Designing a nanobody against a bacterial cupin domain

The target is a bacterial cupin domain-containing protein, and the binder is a nanobody, numbered sequentially along its chain.

Target sequence: MISRYSPEAEFHTSEQCHILELHNSPLDEGCSIARARVEPGVTTQLHALHGTAERYVILTGEGQVSLGGRETLTVGELDVVTIAAGESQCITNIGEQDLVFLCVCTPRFRQENYVNLEP

Starting nanobody: QVQLVETGGGLVQPGGSLKLSCAASGSLSNFATVGWYRQAPGKQRELVATMNYRGRTYSEDSVKGRFTISRDNAKNTVYLQMNSLKPEDTAVYYCNARDLKNIAVGYWGQGTQVTVSS

Computed backbone of the complex, before any changes:
Amino acid sequence: MISRYSPEAEFHTSEQCHILELHNSPLDEGCSIARARVEPGVTTQLHALHGTAERYVILTGEGQVSLGGRETLTVGELDVVTIAAGESQCITNIGEQDLVFLCVCTPRFRQENYVNLEP
Amino acid sequence: QVQLVETGGGLVQPGGSLKLSCAASGSLSNFATVGWYRQAPGKQRELVATMNYRGRTYSEDSVKGRFTISRDNAKNTVYLQMNSLKPEDTAVYYCNARDLKNIAVGYWGQGTQVTVSS
């Protein structure tokens, strides 16, 4: 199975980032992969995913991440952020250029598992 | 506790300008980001513009070219210069900052009303 790269399918979310689904199919329940792109100065919506663990694989840029409401951690290229199922998460672009990372979800991302945690 | 206080709202005619100010009780160097949000009656609060601690900015498409975020570190103050105002810009404008040590912690001001009508 090949999921073809289709950059024109990128969309801006109310979660304050640009998402491109690279691979998310009912034929592969075990994993999904998206590319997130966060503009300088933007913090993604604080949220959690029920039942799904997530990994951010940083491709370009410089970020600060908060997991489980804990203190900020700085991340850069090829750092991997591991986020447990149900753990709260948000990331800020603290750099000069777009922060681009892969979101790897196990099992695959489903919108009904997304919980907005912003007040 | 960090306090943010917005000023500069008011009534303005379409095509007019306003400059909003947000005075912080502490140093702006304590924040990963500062920014402005707005909420019109019956609407969700929406992002208007942000700035990270390196001075890089982001503005929503609906305000690009019309609104400019800036700061004065010496005065611990964040600004929103609003030009070419339209009736759809009518809202309560809120200052926001994200704590540098924990970006899940956000601080909010009380808001200032901006009304654009003839």
């Amino acid at each position: 199975m090949i999921s073809r790269y289709s950059p024109e399918a990128e969309f801006h979310t109310s979660e304050q980032c640009h998402i491109l689904e690279l691979h998310n199919s009912p034929l592969d329940e075990g994993c999904s992969i998206a590319r997130a792109r966060v503009e300088p100065g933007v913090t993604t919506q604080l949220h959690a995913l029920h039942g799904t663990a997530e990994r951010y694989v940083i491709l370009t840029g410089e970020g600060q991440v908060s997991l489980g409401g804990r203190e900020t951690l700085t991340v850069g290229e090829l750092d991997v952020v591991t986020i447990a199922a149900g753990e709260s998460q948000c990331i800020t672009n603290i750099g000069e250029q777009d922060l681009v990372f892969l979101c790897v979800c196990t099992p695959r991302f489903r919108q009904e598992n997304y919980v907005n945690l912003e007040p | 506790q960090v306090q943010l206080v917005e000023t500069g709202g008011g009534l303005v005619q379409p095509g007019g300008s306003l400059k909003l100010s947000c005075a912080a009780s502490g140093s702006l160097s304590n924040f990963a980001t500062v920014g402005w949000y707005r909420q019109a009656p019956g609407k969700q609060r929406e992002l208007v513009a942000t700035m990270n601690y390196r001075g890089r900015t982001y503005s929503e498409d609906s305000v690009k070219g019309r609104f400019t975020i800036s700061r004065d570190n010496a005065k611990n103050t964040v600004y929103l210069q609003m030009n070419s105002l339209k009736p759809e810009d009518t809202a309560v404008y809120y200052c926001n900052a994200r704590d540098l040590k924990n970006i899940a912690v956000g601080y909010w001001g009380q808001g200032t009303q901006v009304t654009v009508s003839s």

The site combines target strands, including residues 64–66 and 90–93, with loops around 39–46, 69–72 and 94–96. All structures and outcomes here are computed, and none has been checked by experiment. Each mutant is built on and compared with the template, the best design so far.

1. Problem: Is T33V predicted to help or hurt? Solution: It hurts badly. In CDR1, T33 rests against target G41, but the mutant cannot be placed reliably on the target. Valine is similar in shape, so the missing hydroxyl may matter.

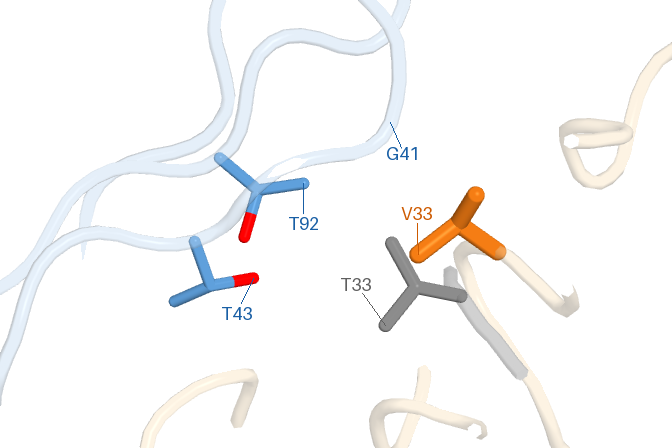
T33V near target G41, T43 and T92, with the old side chain gray, the new one orange and target residues blue. Throughout, dashed lines are the polar contacts of just the one model drawn; the text goes by what most predictions agree on, which may be fewer bonds.

2. Problem: Is I103R worth pursuing for binding? Solution: No, it is predicted to bind far worse. I103 in CDR3 lies against target Q64, V65, C90, I91 and T92. Arginine yields no dependable model of the complex, probably because a long, charged side chain suits this strand surface poorly.

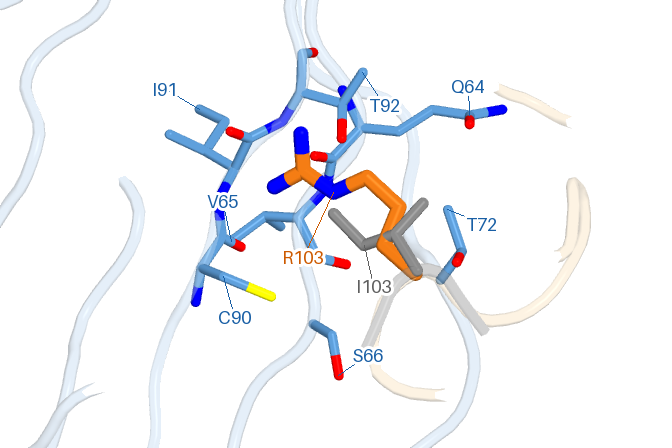
I103R, overlaid on the template's pose, near target Q64, V65 and C90.

3. Problem: What happens to predicted affinity when A32S is introduced? Solution: It rises. A32 in CDR1 only grazes target Q64, whereas serine hydrogen-bonds to it. That bond seems to outweigh a few contacts lost elsewhere, and this mutant becomes the template.

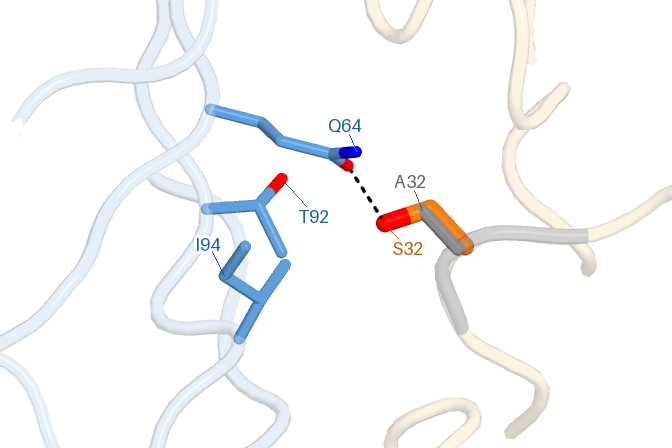
A32S near target Q64, T92 and I94.

4. Problem: Does N52T/N102H help or hurt? Solution: It hurts predicted binding. In CDR2, residue 52 loses its hydrogen bonds to the backbone of target N93 and G95. In CDR3, residue 102 loses those to target S66 and G69. Either loss could be responsible.

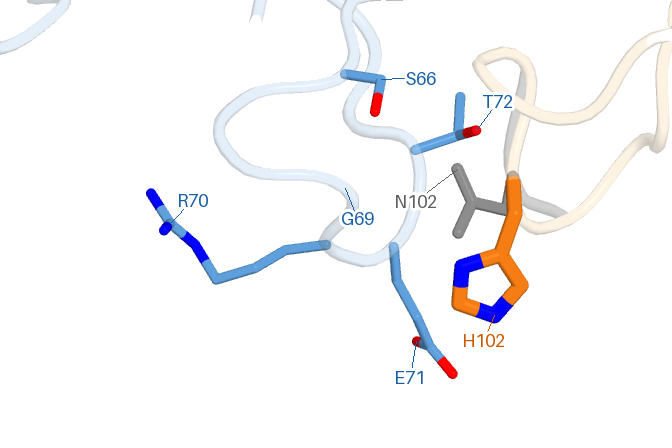
N102H near target S66, G69, E71 and T72.

5. Problem: Is N52D worth pursuing? Solution: No, modelled binding is much weaker. Aspartate loses the bonds to target N93 and G95 and hardly reaches G41, while other contacts rearrange. Asparagine's amide can donate hydrogen bonds to backbone carbonyls and a carboxylate cannot, which likely explains the drop.

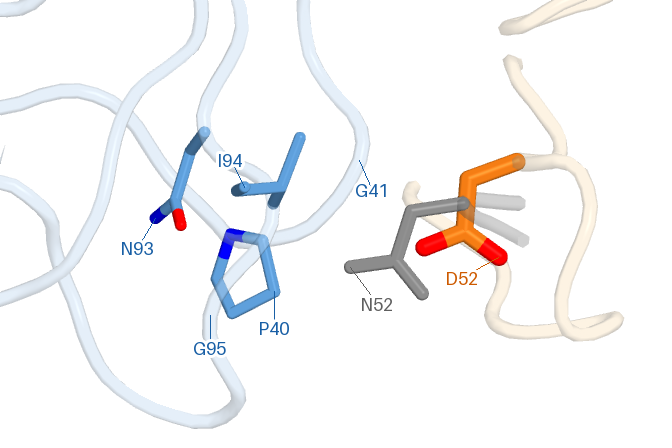
N52D near target G41, N93, I94 and G95.

6. Problem: How does predicted affinity respond to R56I? Solution: It rises. R56 in CDR2 touches target E96 and hydrogen-bonds to its backbone. Isoleucine gives up the bond but packs against both P40 and E96, suggesting that nonpolar contact serves well here. The edit joins the template.

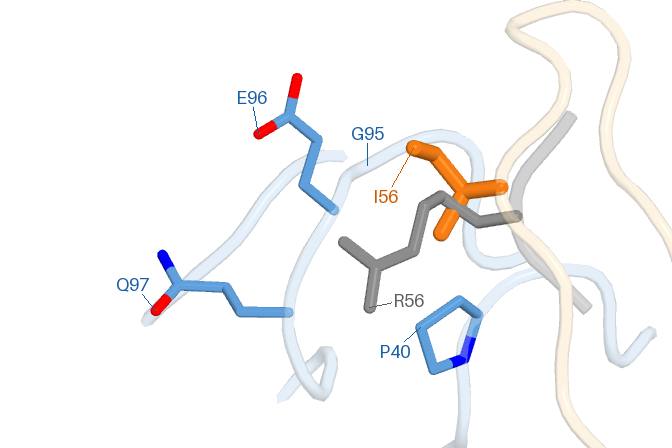
R56I near target P40, G95 and E96.

7. Problem: Does A104V help or hurt? Solution: It hurts in the model. A104 in CDR3 brushes target L46, S66, G69 and C90, and valine presses against L46. The contacts show no clear defect, though a branched side chain may crowd the loop.

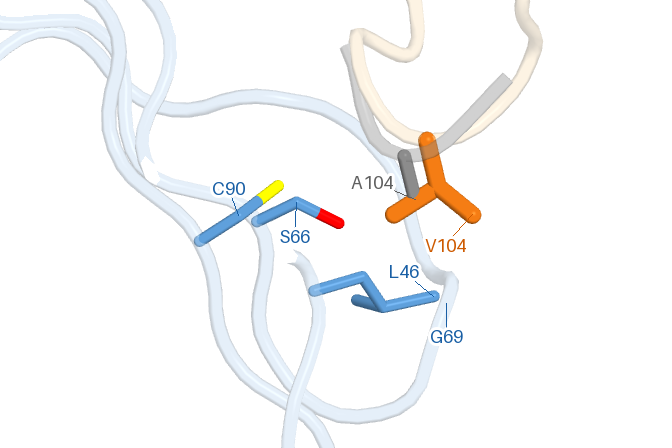
A104V near target L46, S66 and C90.

8. Problem: Is Y53V worth pursuing? Solution: Not for binding, which is predicted to stay about the same. Both side chains at this CDR2 position lean on target I94, so the ring appears dispensable. The template keeps Y53.

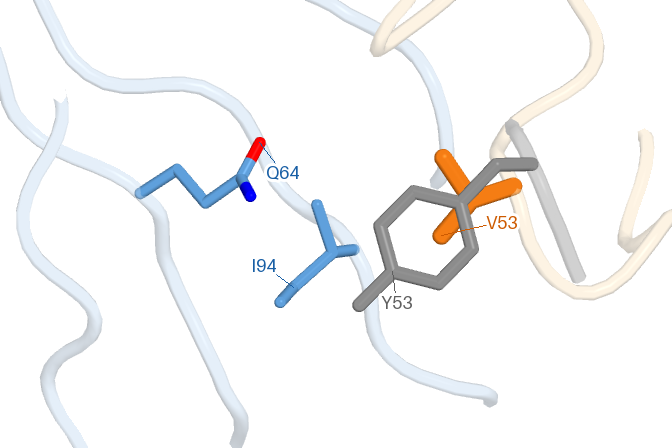
Y53V near target Q64 and I94.

9. Problem: What happens to expected affinity with T50V/R98G? Solution: It falls sharply. T50 in CDR2 hydrogen-bonds to the backbone of target G41, and R98 in CDR3 forms a salt bridge with target E118. The edits remove both polar groups and leave no trustworthy binding pose, but their effects cannot be separated.

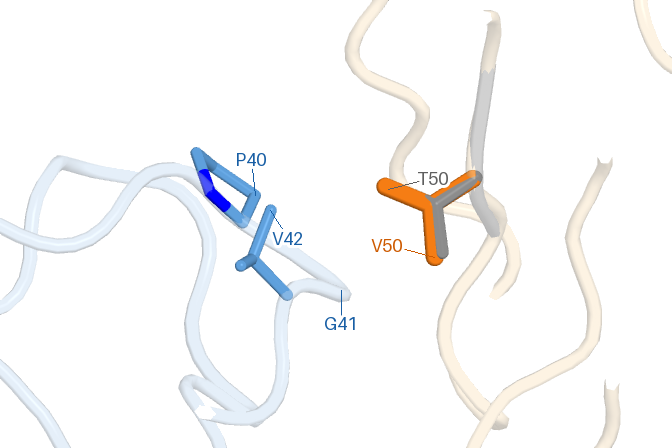
T50V, overlaid on the template's pose, near target P40, G41 and V42.

10. Problem: Does I103G help or hurt? Solution: It hurts predicted binding severely. Glycine makes backbone hydrogen bonds to target S66 and T72 but gives up all of isoleucine's packing across the strands. Backbone bonds apparently cannot replace that side chain.

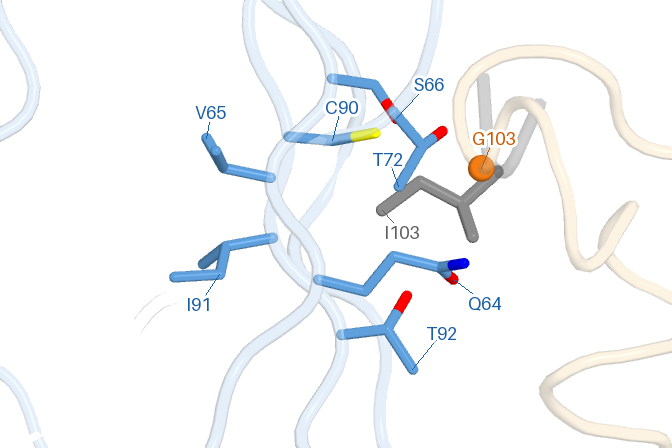
I103G near target V65, S66, T72 and C90.

11. Problem: Is N52W/Y53F worth pursuing? Solution: No, computed binding is far worse. Tryptophan touches target I94 but loses the bond to G95, F53 has no lasting contact, and binder S32 lets go of target Q64. Bulk at 52 may displace the loops, although the pair cannot establish that.

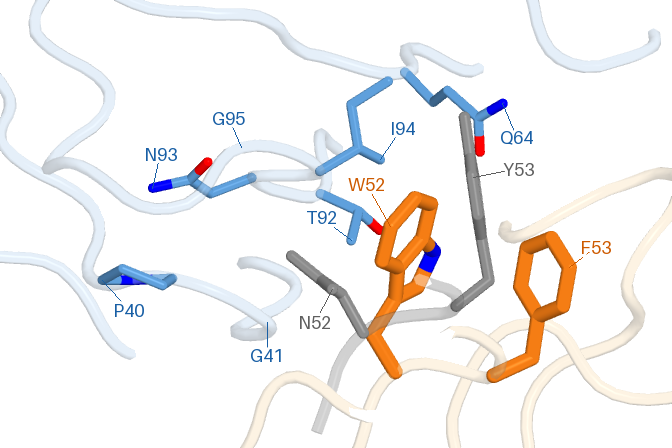
N52W/Y53F near target G41, I94 and G95.

12. Problem: What does I56Y/G106A do to predicted affinity? Solution: It raises it greatly. Tyrosine lies against target G95 and E96, where isoleucine met P40 and E96. Residue 106 in CDR3 makes no sustained contact before or after, but binder A104 now packs against target L46. The ring's broad face, a stiffer CDR3 or both may contribute, and both edits enter the template.

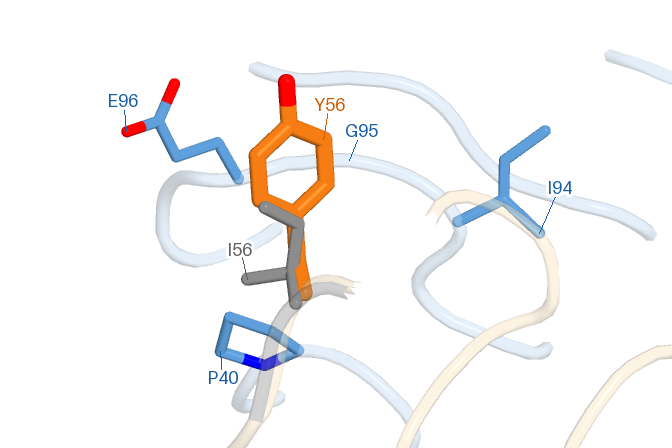
I56Y near target P40, G95 and E96.

13. Problem: Does Y53F alone help or hurt? Solution: Neither, as predicted binding barely moves. Phenylalanine keeps the contact with target I94, so the hydroxyl seems unnecessary. This points to N52W as the likelier problem in mutant 11. The template is unchanged.

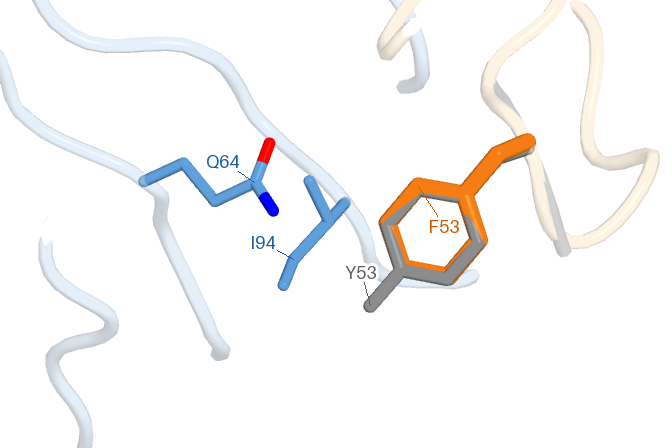
Y53F near target Q64 and I94.

14. Problem: Is I103L worth pursuing? Solution: No, it is expected to bind worse. Leucine still meets target Q64, V65 and S66 but loses C90 and I91, and binder N102 loses its bond to target S66. Isoleucine's shape appears to matter as well as its hydrophobicity.

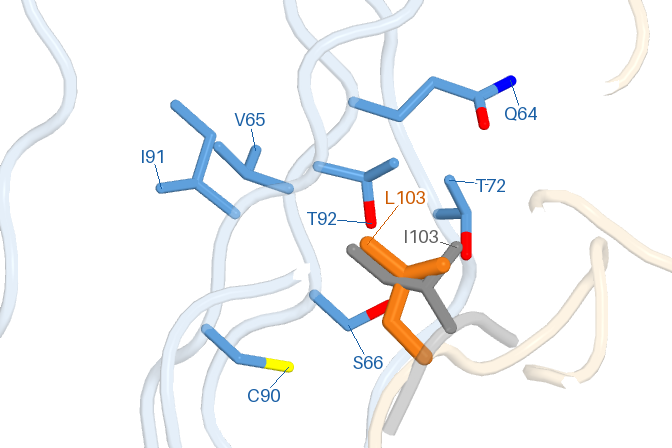
I103L near target V65, S66, C90 and I91.

15. Problem: What happens to modelled affinity with N52Y? Solution: It falls steeply. Tyrosine retains contact with target I94 but loses the backbone bonds to N93, I94 and G95, and binder S32, T33 and T50 lose contacts too. Every replacement tried at 52 fits a need for a compact amide.

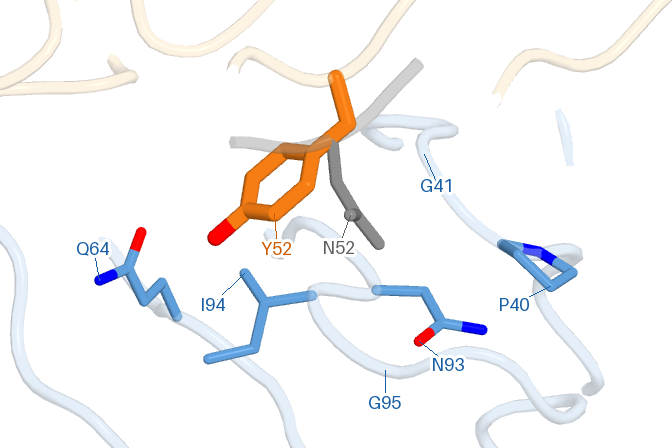
N52Y near target N93, I94 and G95.

16. Problem: Does A104G help or hurt? Solution: It hurts greatly in the prediction. Alanine's methyl packs against target L46, which glycine scarcely reaches, and glycine may also loosen the loop. Since valine also fares worse, alanine seems to be the best-fitting size.

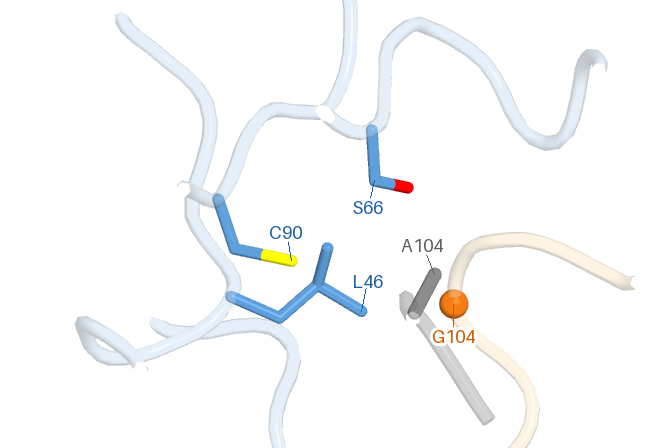
A104G near target L46, S66 and C90.

17. Problem: Is T50S worth pursuing? Solution: No, predicted binding weakens. Serine still touches target G41, and its hydrogen bond shifts from the backbone of P40 to that of G41. Such similar contacts leave the decline unexplained, though threonine's methyl may steady the side chain.

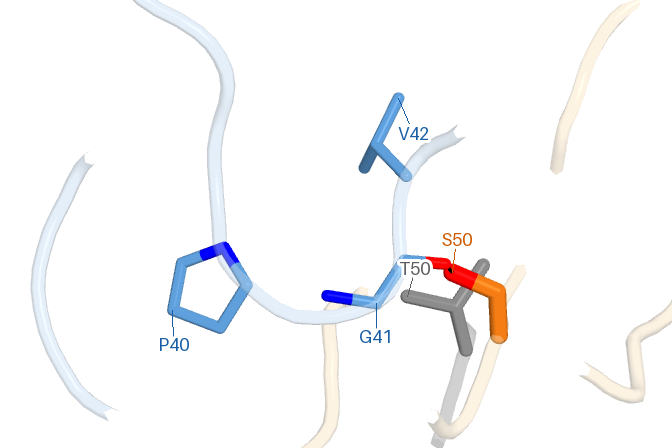
T50S near target P40, G41 and V42.

18. Problem: What happens to predicted affinity with Y58D? Solution: It falls. Y58 in CDR2 lies against target E39 and P40. Aspartate keeps both contacts but puts a negative charge beside E39, so repulsion is a likely cause.

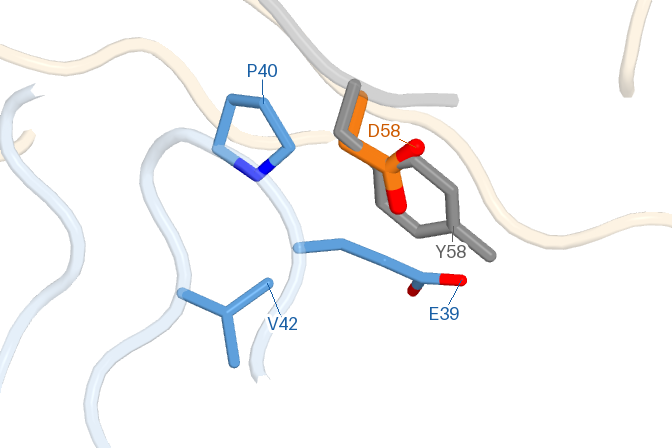
Y58D near target E39, P40 and V42.

The best design overall is mutant 12, which carries A32S/R56Y/G106A relative to the start. It is predicted to bind far better than the starting nanobody, with a confidently modelled interface.

Final nanobody: QVQLVETGGGLVQPGGSLKLSCAASGSLSNFSTVGWYRQAPGKQRELVATMNYRGYTYSEDSVKGRFTISRDNAKNTVYLQMNSLKPEDTAVYYCNARDLKNIAVAYWGQGTQVTVSS

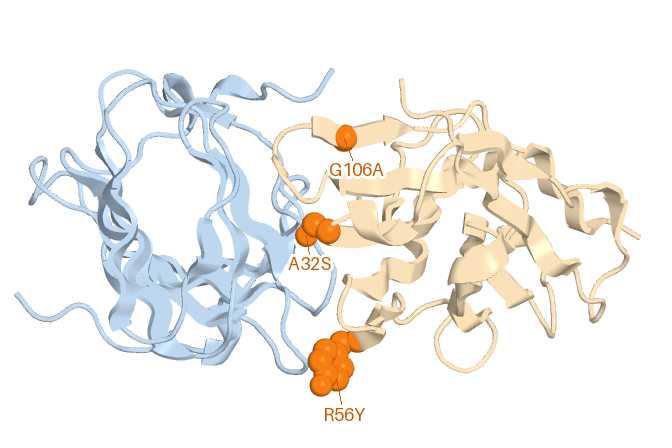
The final complex, with the target pale blue, the binder pale orange and side chains that differ from the start as orange spheres.

The predictions favor a binder anchored by both CDR2 and CDR3. In CDR2, they favor asparagine at 52 for the backbone of target N93–G95, threonine at 50 beside target P40 and G41, and tyrosine over aspartate at 58. Position 56 does better with isoleucine than arginine, and best with tyrosine, tested only alongside A106. Position 53 accepts tyrosine, phenylalanine or valine against target I94.

In CDR3, they favor isoleucine at 103 across the target strands and alanine at 104 against target L46. Binder N102 and R98 keep their polar contacts, as does R54 in CDR2, though none is tested alone. In CDR1, serine at 32 reaches target Q64, and threonine is preferred to valine at 33.

The changes to avoid are replacing the amide at 52, altering the shape of 103, enlarging or removing the methyl at 104, and placing negative charge near target E39.